The target is a carboxymuconolactone decarboxylase family protein from Pseudomonas.

Target sequence: MRKQRTSQSRILNRHPVESLKHLIHLRASQINQCGFCVKMHTREAREANETNERLDRLIVWRHVSDFTSAERAALAWTDQLLSAFHRAITSGSTTTLTVMLAQEISTALKG

Starting minibinder sequence: DPLRADAAERLRPLREAAARGEPLTMTVRPERRDGVRRRTITVRAGDHVARYDRVVTPDGRVTRSLTLDGRPVPIPPDMSLQEFLEVVILVLAN

A model of the two together, with the target as the first chain:
Amino acid sequence: MRKQRTSQSRILNRHPVESLKHLIHLRASQINQCGFCVKMHTREAREANETNERLDRLIVWRHVSDFTSAERAALAWTDQLLSAFHRAITSGSTTTLTVMLAQEISTALKG
Amino acid sequence: DPLRADAAERLRPLREAAARGEPLTMTVRPERRDGVRRRTITVRAGDHVARYDRVVTPDGRVTRSLTLDGRPVPIPPDMSLQEFLEVVILVLAN
Repeated sequence: MRKQRTSQSRILNRHPVESLKHLIHLRASQINQCGFCVKMHTREAREANETNERLDRLIVWRHVSDFTSAERAALAWTDQLLSAFHRAITSGSTTTLTVMLAQEISTALKG
Repeated sequence: DPLRADAAERLRPLREAAARGEPLTMTVRPERRDGVRRRTITVRAGDHVARYDRVVTPDGRVTRSLTLDGRPVPIPPDMSLQEFLEVVILVLAN
């Protein structure tokens, strides 16, 4: 862990809503298999004080404990929507997905 | 991007319906007809429907549009399908 000096203050402050947006963007880039997008959104997340450990493990978010309940719900939502989108594009057929929004996502993000 | 944030705010009725426990239904419809390629994403929750269309004509021109309940919602002219889905997710996260 680097020393806690004011010149490194970006490590000290991570906004939960902005962090969630960066995780969603990065996860979407992984699912879309866009190498440039992954590089760009990873950099943006680090600049917003996201940790390397969480970014490295996002690809397997279901199997690690690094993400909160609200983050896991948002990641599941992202996976479901983009999976349905890609199924429709690949098959050339209409795809429909119905999901329920978990209330804890809305409540946790307001904290 | 201010237009993305404004679009997200305009889609707030979808979030409010989903937050009341109403199911959110997304339909993705790819179409190919006479050299025109259309991809439509329809997102419904409660009595509200958002529809995003991306149309590519045979000459390669791309048009994009978003409506909520049939009314146009301004979006960046280059908003991708992925970015629209990200806006929907953002609406639900706020």

Every target–binder structure here is modeled, and every binding outcome is a prediction from those models rather than a measurement.

## Mutant 1

The binder's Pro30, in strand 1, rests against target Ala88, Gly92 and Ser93, while its Ala93, in helix 2, grazes target Leu20, Ile105 and Leu109. What do P30M and A93E do?

Result: Computed binding goes down sharply, and the starting design remains the incumbent. No reliable complex emerges. Losing proline's rigidity or placing a charge beside hydrophobic residues could be responsible.

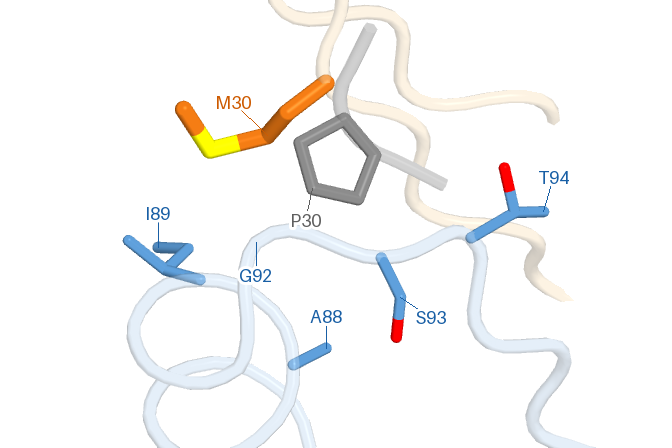
P30M, with the old side chain gray, the new one orange, and target residues including Ala88, Gly92 and Ser93 blue. Here and below, any dashes link polar atoms that lie close in one sampled model; the text goes by what most predictions agree on, which may be fewer bonds.

## Mutant 2

In helix 2, binder Glu86 hydrogen-bonds to target His25 and contacts target Ala28, while binder Ala93 only skims the surface. How do E86K and A93W fare?

Result: Computed binding is essentially unchanged, and the incumbent stays. The tryptophan nestles among target Leu20, Ile24, Ala74, Trp77, Ile105 and Leu109, but the lysine makes only glancing contacts. Added packing may offset the lost hydrogen bond.

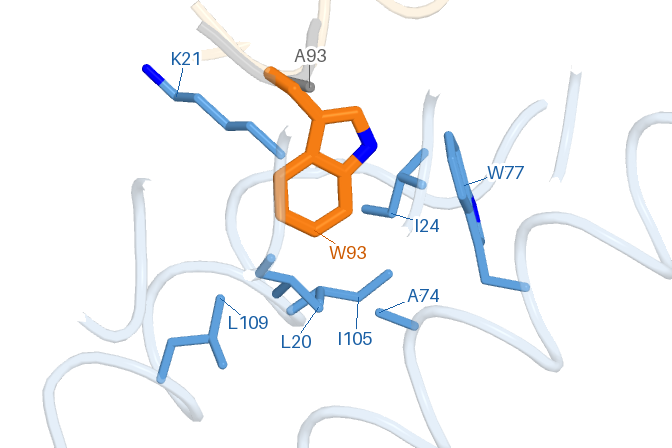
A93W among target Leu20, Ile24, Trp77, Ile105 and Leu109, with the old binder overlaid on the new pose.

## Mutant 3

The binder's loop residue Pro77 has no lasting target contact. In helix 2, its Gln82 hydrogen-bonds to target Asn32, and its Ile89 sits against target Ile24, Trp77, Thr78 and Leu81. What follows from P77A, Q82F and I89D?

Result: The mutant is a poorer predicted binder. The phenylalanine meets target Asn32, His86 and Ile89, but the aspartate merely brushes target His25. The binder shifts and loses its backbone hydrogen bond to target Val99, plausibly because a carboxylate cannot replace a hydrophobic anchor.

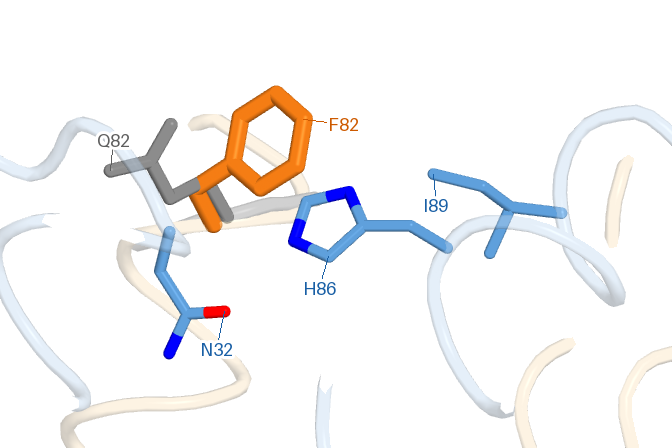
Q82F beside target Asn32, His86 and Ile89, with the old binder overlaid on the new pose.

## Mutant 4

Binder Arg15, in helix 1, lies near the like-charged target Lys110. Binder Met26, in strand 1, touches target Leu81 and pairs with the backbone of target Leu97. Binder Arg39, in strand 2, contacts target Ile89. What is the effect of R15Q, M26R and R39K?

Result: The combination is computed to be strongly unfavorable, with no dependable pose. A charge in Met26's hydrophobic surroundings may outweigh any relief from repulsion.

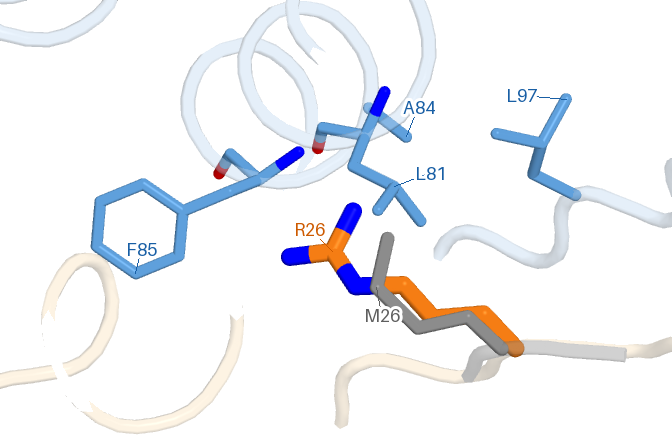
M26R overlaid on the incumbent's pose, near target Leu81, Ala84, Phe85 and Leu97.

## Mutant 5

Binder Thr27, in strand 1, hydrogen-bonds to target Thr96, as binder Gln82 does to target Asn32. Binder Pro30 meets the target loop at Gly92 and Ser93. Where do T27H, P30L and Q82L take computed binding?

Result: It goes down, and the binder docks differently. The histidine contacts target Thr98, while binder Leu30 meets target Phe85 and Ala88 and takes over backbone pairing with target Thr95. Binder Leu82 hardly engages. The strand appears to slip out of register, which may explain the decline.

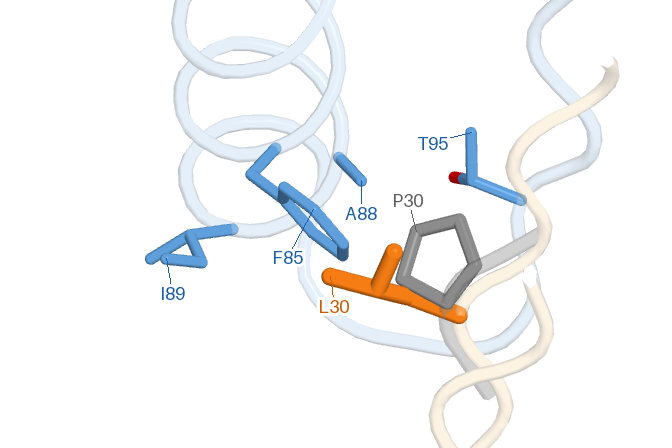
P30L near target Phe85, Ala88, Ile89 and Thr95, with the old binder overlaid on the new pose.

## Mutant 6

Along binder helix 2, Gln82 hydrogen-bonds to target Asn32, Val91 has no consistent target partner, and Leu92 leans on target Trp77. How do Q82A, V91P and L92F compare with the incumbent?

Result: This is a comparable predicted binder and is not kept. The alanine still touches target Asn32, the proline reaches target Trp77 and Leu101, and the phenylalanine meets target Ile24, Ile105 and Leu109. These gains may balance the missing hydrogen bond and packing lost elsewhere.

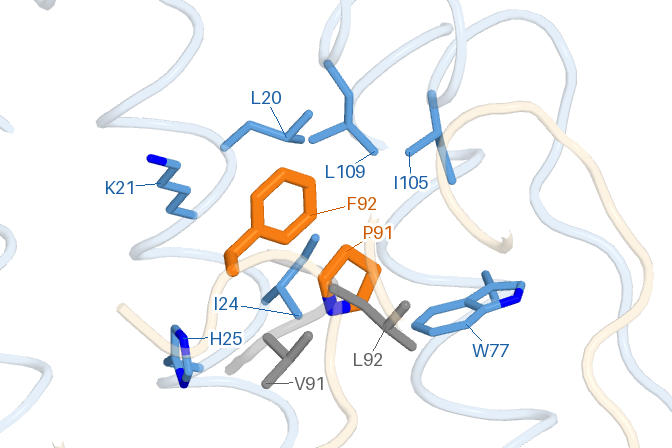
L92F and V91P near target Ile24, Trp77, Ile105 and Leu109, with the old binder overlaid on the new pose.

## Mutant 7

Binder Pro30 lies against target Ala88 and the nearby loop, while binder Ile89 and Leu92 both contact target Trp77. What happens with P30E, I89D and L92R?

Result: A much poorer predicted binder emerges, and it cannot be placed with confidence. Charged groups probably pay too much to shed water at these largely nonpolar sites.

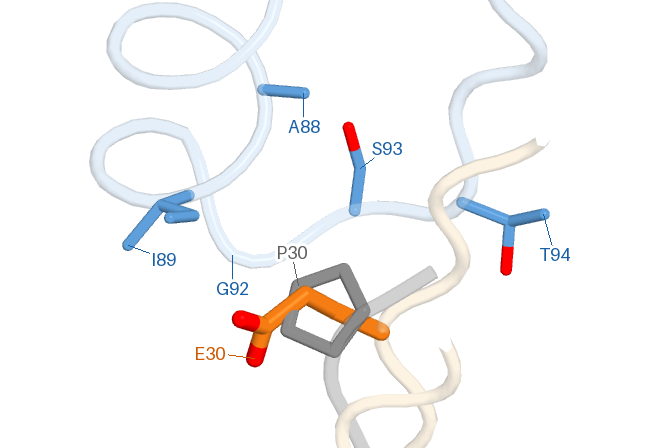
P30E beside target Ala88, Ile89, Gly92, Ser93 and Thr94.

## Mutant 8

Binder Met26 touches target Leu81, and the binder's own Leu81, in helix 2, touches target Phe85. Its terminal Asn94 grazes target Val17, Lys21 and Lys110. What do M26R, L81Y and N94Y bring?

Result: Computed binding falls steeply, leaving no trustworthy pose. M26R, shared with mutant 4, is again a suspect, although the tyrosines may contribute.

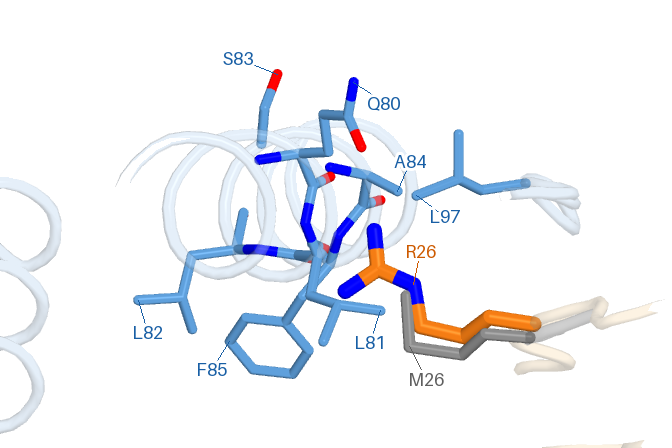
M26R overlaid on the incumbent's pose, with target residues including Leu81, Phe85 and Leu97.

## Mutant 9

Binder Ala18, in helix 1, contacts target Leu101, and binder Arg29, in strand 1, contacts target Thr94. How does the design respond to A18I and R29G?

Result: Computed binding holds about level, and neither mutation is retained. Both positions loosen their contacts, but binder Pro30 picks up target Thr94 and binder Arg39 hydrogen-bonds to the backbone of target Ile89, possibly compensating.

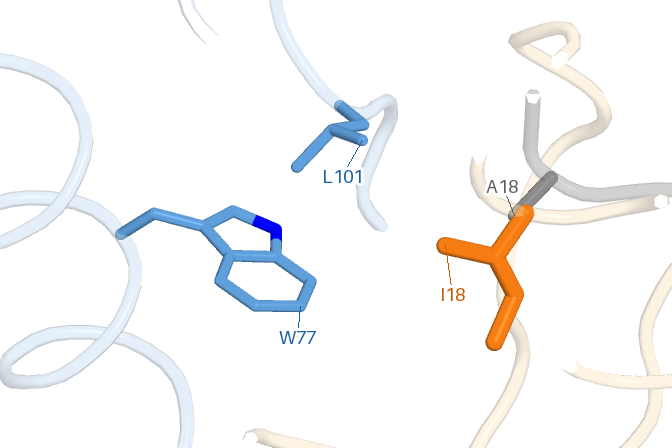
A18I near target Trp77 and Leu101, with the old binder overlaid on the new pose.

## Mutant 10

In strand 1, binder Leu24 contacts target Trp77 and Val99, binder Met26 contacts target Leu81, and binder Thr27 hydrogen-bonds to target Thr96. What comes of L24F, M26K and T27Y?

Result: These mutations are computed to be highly unfavorable, and the pose becomes uncertain. Another positive charge at binder position 26 suggests the same problem as arginine, though the new rings could also disturb strand pairing.

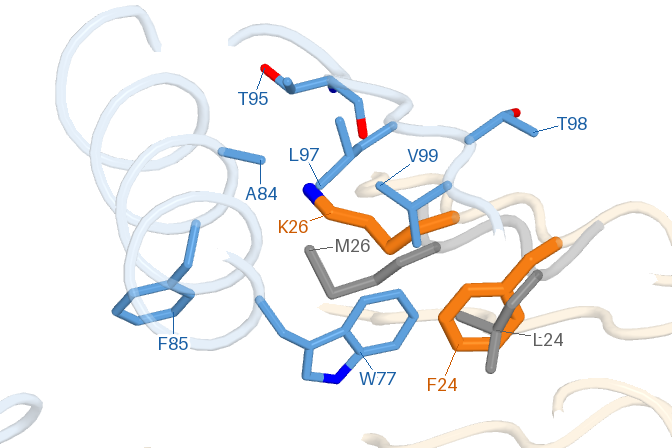
L24F and M26K overlaid on the incumbent's pose, near target Trp77, Phe85, Leu97 and Val99.

## Mutant 11

Binder Arg39 rests on target Ile89, while binder Ile89 and Leu92 cover the patch around target Trp77. How do R39L, I89G and L92Q perform?

Result: The mutant is a poorer predicted binder, without a reliable docking arrangement. Glycine removes a side chain and glutamine adds polarity, so helix 2 probably loses hydrophobic packing.

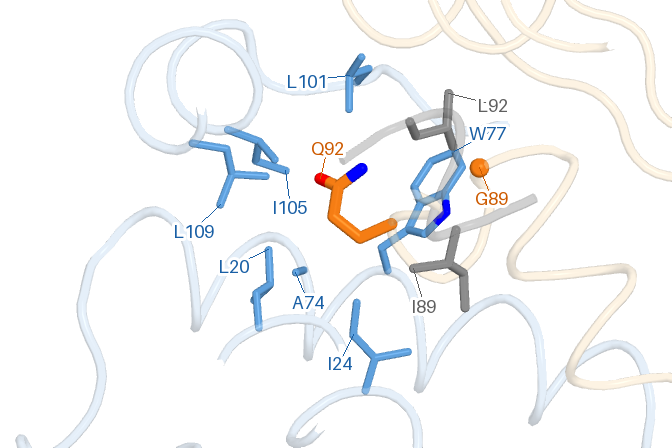
L92Q and I89G overlaid on the incumbent's pose, near target Ile24, Trp77, Leu101 and Ile105.

## Mutant 12

Binder Ala18 touches target Leu101, binder Arg32 in strand 1 has no stable target contact, and binder Leu81 touches target Phe85. What do A18Y, R32E and L81F do?

Result: Computed binding goes up, and all three mutations enter the new incumbent. The tyrosine lies against target Trp77 and Leu101 and hydrogen-bonds to the target backbone at Met100 and Ala102. The phenylalanine keeps the contact with target Phe85. Tyrosine's ring and hydroxyl may suit this mixed surface, but its contribution is not isolated.

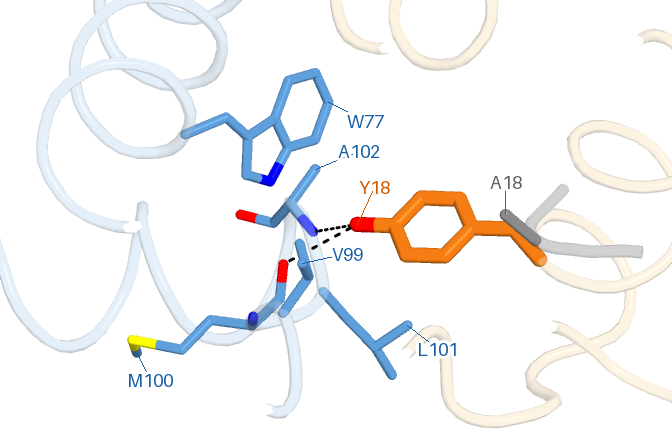
A18Y beside target Trp77, Val99, Met100, Leu101 and Ala102.

## Mutant 13

In this incumbent, binder Leu24 touches target Val99 and pairs with its backbone, while binder Arg39 contacts target Ile89. What follows from L24Y and R39G?

Result: The pair is computed to be very unfavorable. The new tyrosine keeps the backbone pairing but leans on target Trp77 instead, and the glycine has no lasting target contact. Binder Tyr18 also loses its bond to target Met100. Crowding, lost packing or a floppier strand 2 could each matter.

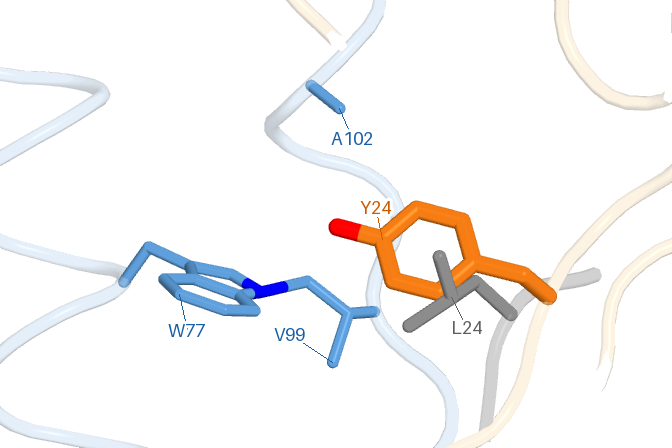
L24Y near target Trp77, Val99 and Ala102.

## Mutant 14

Binder Tyr18 engages target Trp77 and the stretch from Met100 to Ala102. Binder Val56, in strand 3, has no regular target partner, and binder Phe81 touches target Phe85. How do Y18A, V56Q and F81N fare?

Result: This is a better predicted binder and becomes the incumbent, retaining R32E. The restored alanine contacts target Leu101, and the asparagine still meets target Phe85, now joined by binder Ile41. Binder Pro23 regains target Met100, and binder Thr25 again hydrogen-bonds to target Thr98. Better seating of strand 1 may outweigh the tyrosine's lost contacts.

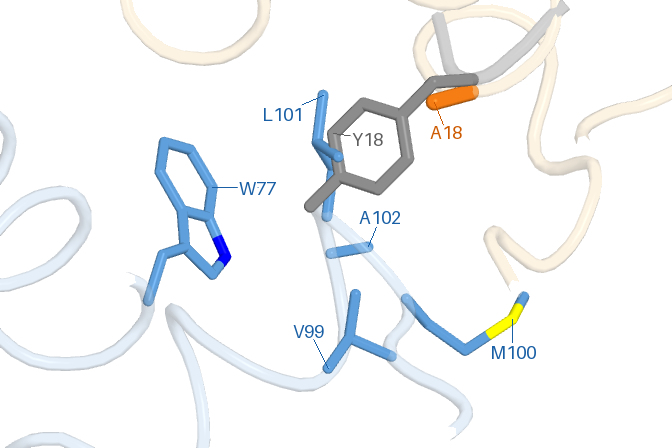
Y18A beside target Trp77, Val99, Met100, Leu101 and Ala102.

## Mutant 15

Neither binder Tyr52, in strand 3, nor binder Pro77, in a loop, consistently touches the target. What is the effect of Y52H and P77A?

Result: Computed binding rises, and both mutations join the incumbent. Neither new residue engages the target, and binder Gln82 loses its hydrogen bond to target Asn32. The contacts do not explain the gain.

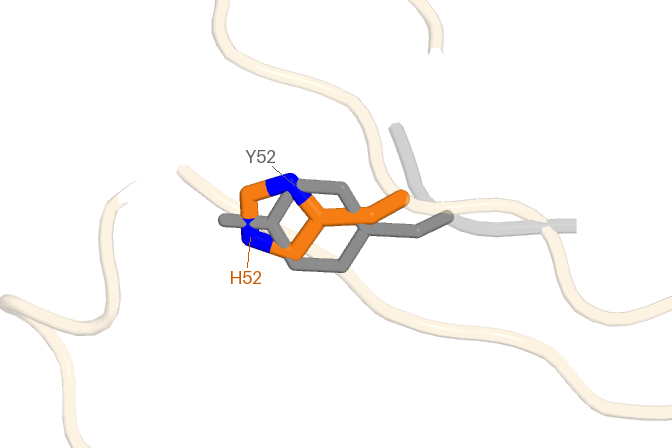
Y52H, with no target residue near enough to be drawn.

## Mutant 16

Binder Met26 now contacts target Leu81 and Leu97, binder Pro30 meets target Ala88, Gly92 and Ser93, and binder Ile89 touches target Ile24, Trp77 and Thr78. What happens with M26F, P30M and I89N?

Result: Computed binding drops far below the incumbent's, and no convincing complex forms. Reshaping strand 1 while making a helix anchor polar may disrupt both parts of the interface.

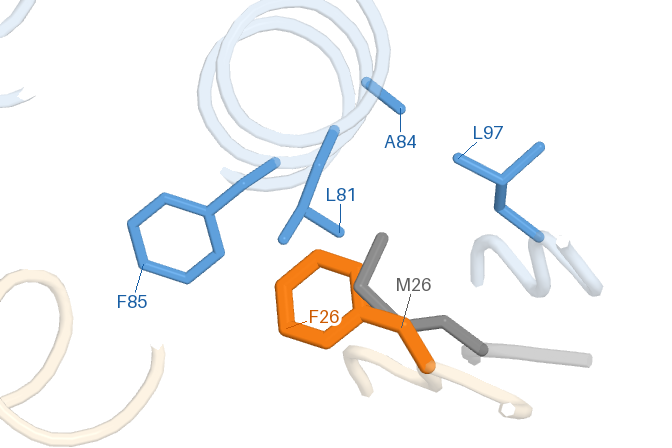
M26F beside target Leu81, Ala84, Phe85 and Leu97.

## Mutant 17

Binder Asn81 touches target Phe85, and binder Leu92 rests on target Trp77 and Leu101. How do N81F and L92Q compare with the incumbent?

Result: The mutant is a far poorer predicted binder. The phenylalanine contacts target Leu82 and Phe85, while the glutamine trades hydrophobic packing for a hydrogen bond to the backbone of target Leu109. Binder Ala18 also loses target Leu101. Since an earlier incumbent carries Phe81, L92Q is the likelier cause.

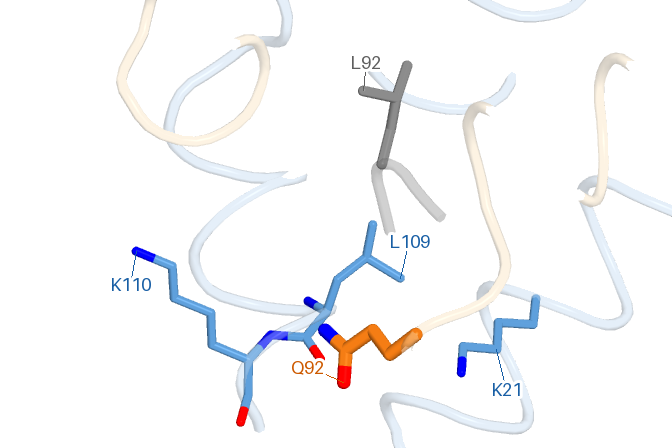
L92Q near target Lys21, Leu109 and Lys110, with the old binder overlaid on the new pose.

## What the predictions favor

The best design is mutant 15, a far better predicted binder than the start, carrying R32E, Y52H, V56Q, P77A and L81N.

Final sequence: DPLRADAAERLRPLREAAARGEPLTMTVRPEERDGVRRRTITVRAGDHVARHDRVQTPDGRVTRSLTLDGRPVPIPADMSNQEFLEVVILVLAN

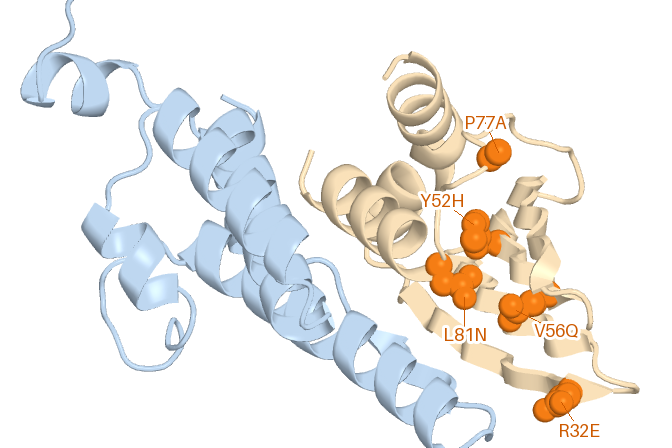
The final complex, with the target pale blue, the binder pale orange and side chains that differ from the start as orange spheres.

The predictions favor a binder strand whose Leu24, Met26 and Val28 pair with the target backbone at Val99, Leu97 and Thr95. These positions suit moderately sized hydrophobic side chains, alternating with binder Thr25 and Thr27, which hydrogen-bond to target threonines. Binder Pro30 fits against the target loop, and binder Arg39 covers target Ile89.

On binder helix 2, the models favor aliphatic Leu85, Ile89, Leu90 and Leu92 against the target surface around Ile24, Trp77 and Phe85, with binder Glu86 hydrogen-bonding to target His25. Binder position 81 accepts nonpolar or polar residues, and mutations outside the interface can raise computed binding when extra contacts do not.

Because the mutations come in groups, individual warnings are inferences. Still, the predictions argue against positive charge at binder position 26, aromatic rings at 24 or 26, replacing Pro30 or Arg39, and giving up the hydrophobic side chains at 89 and 92.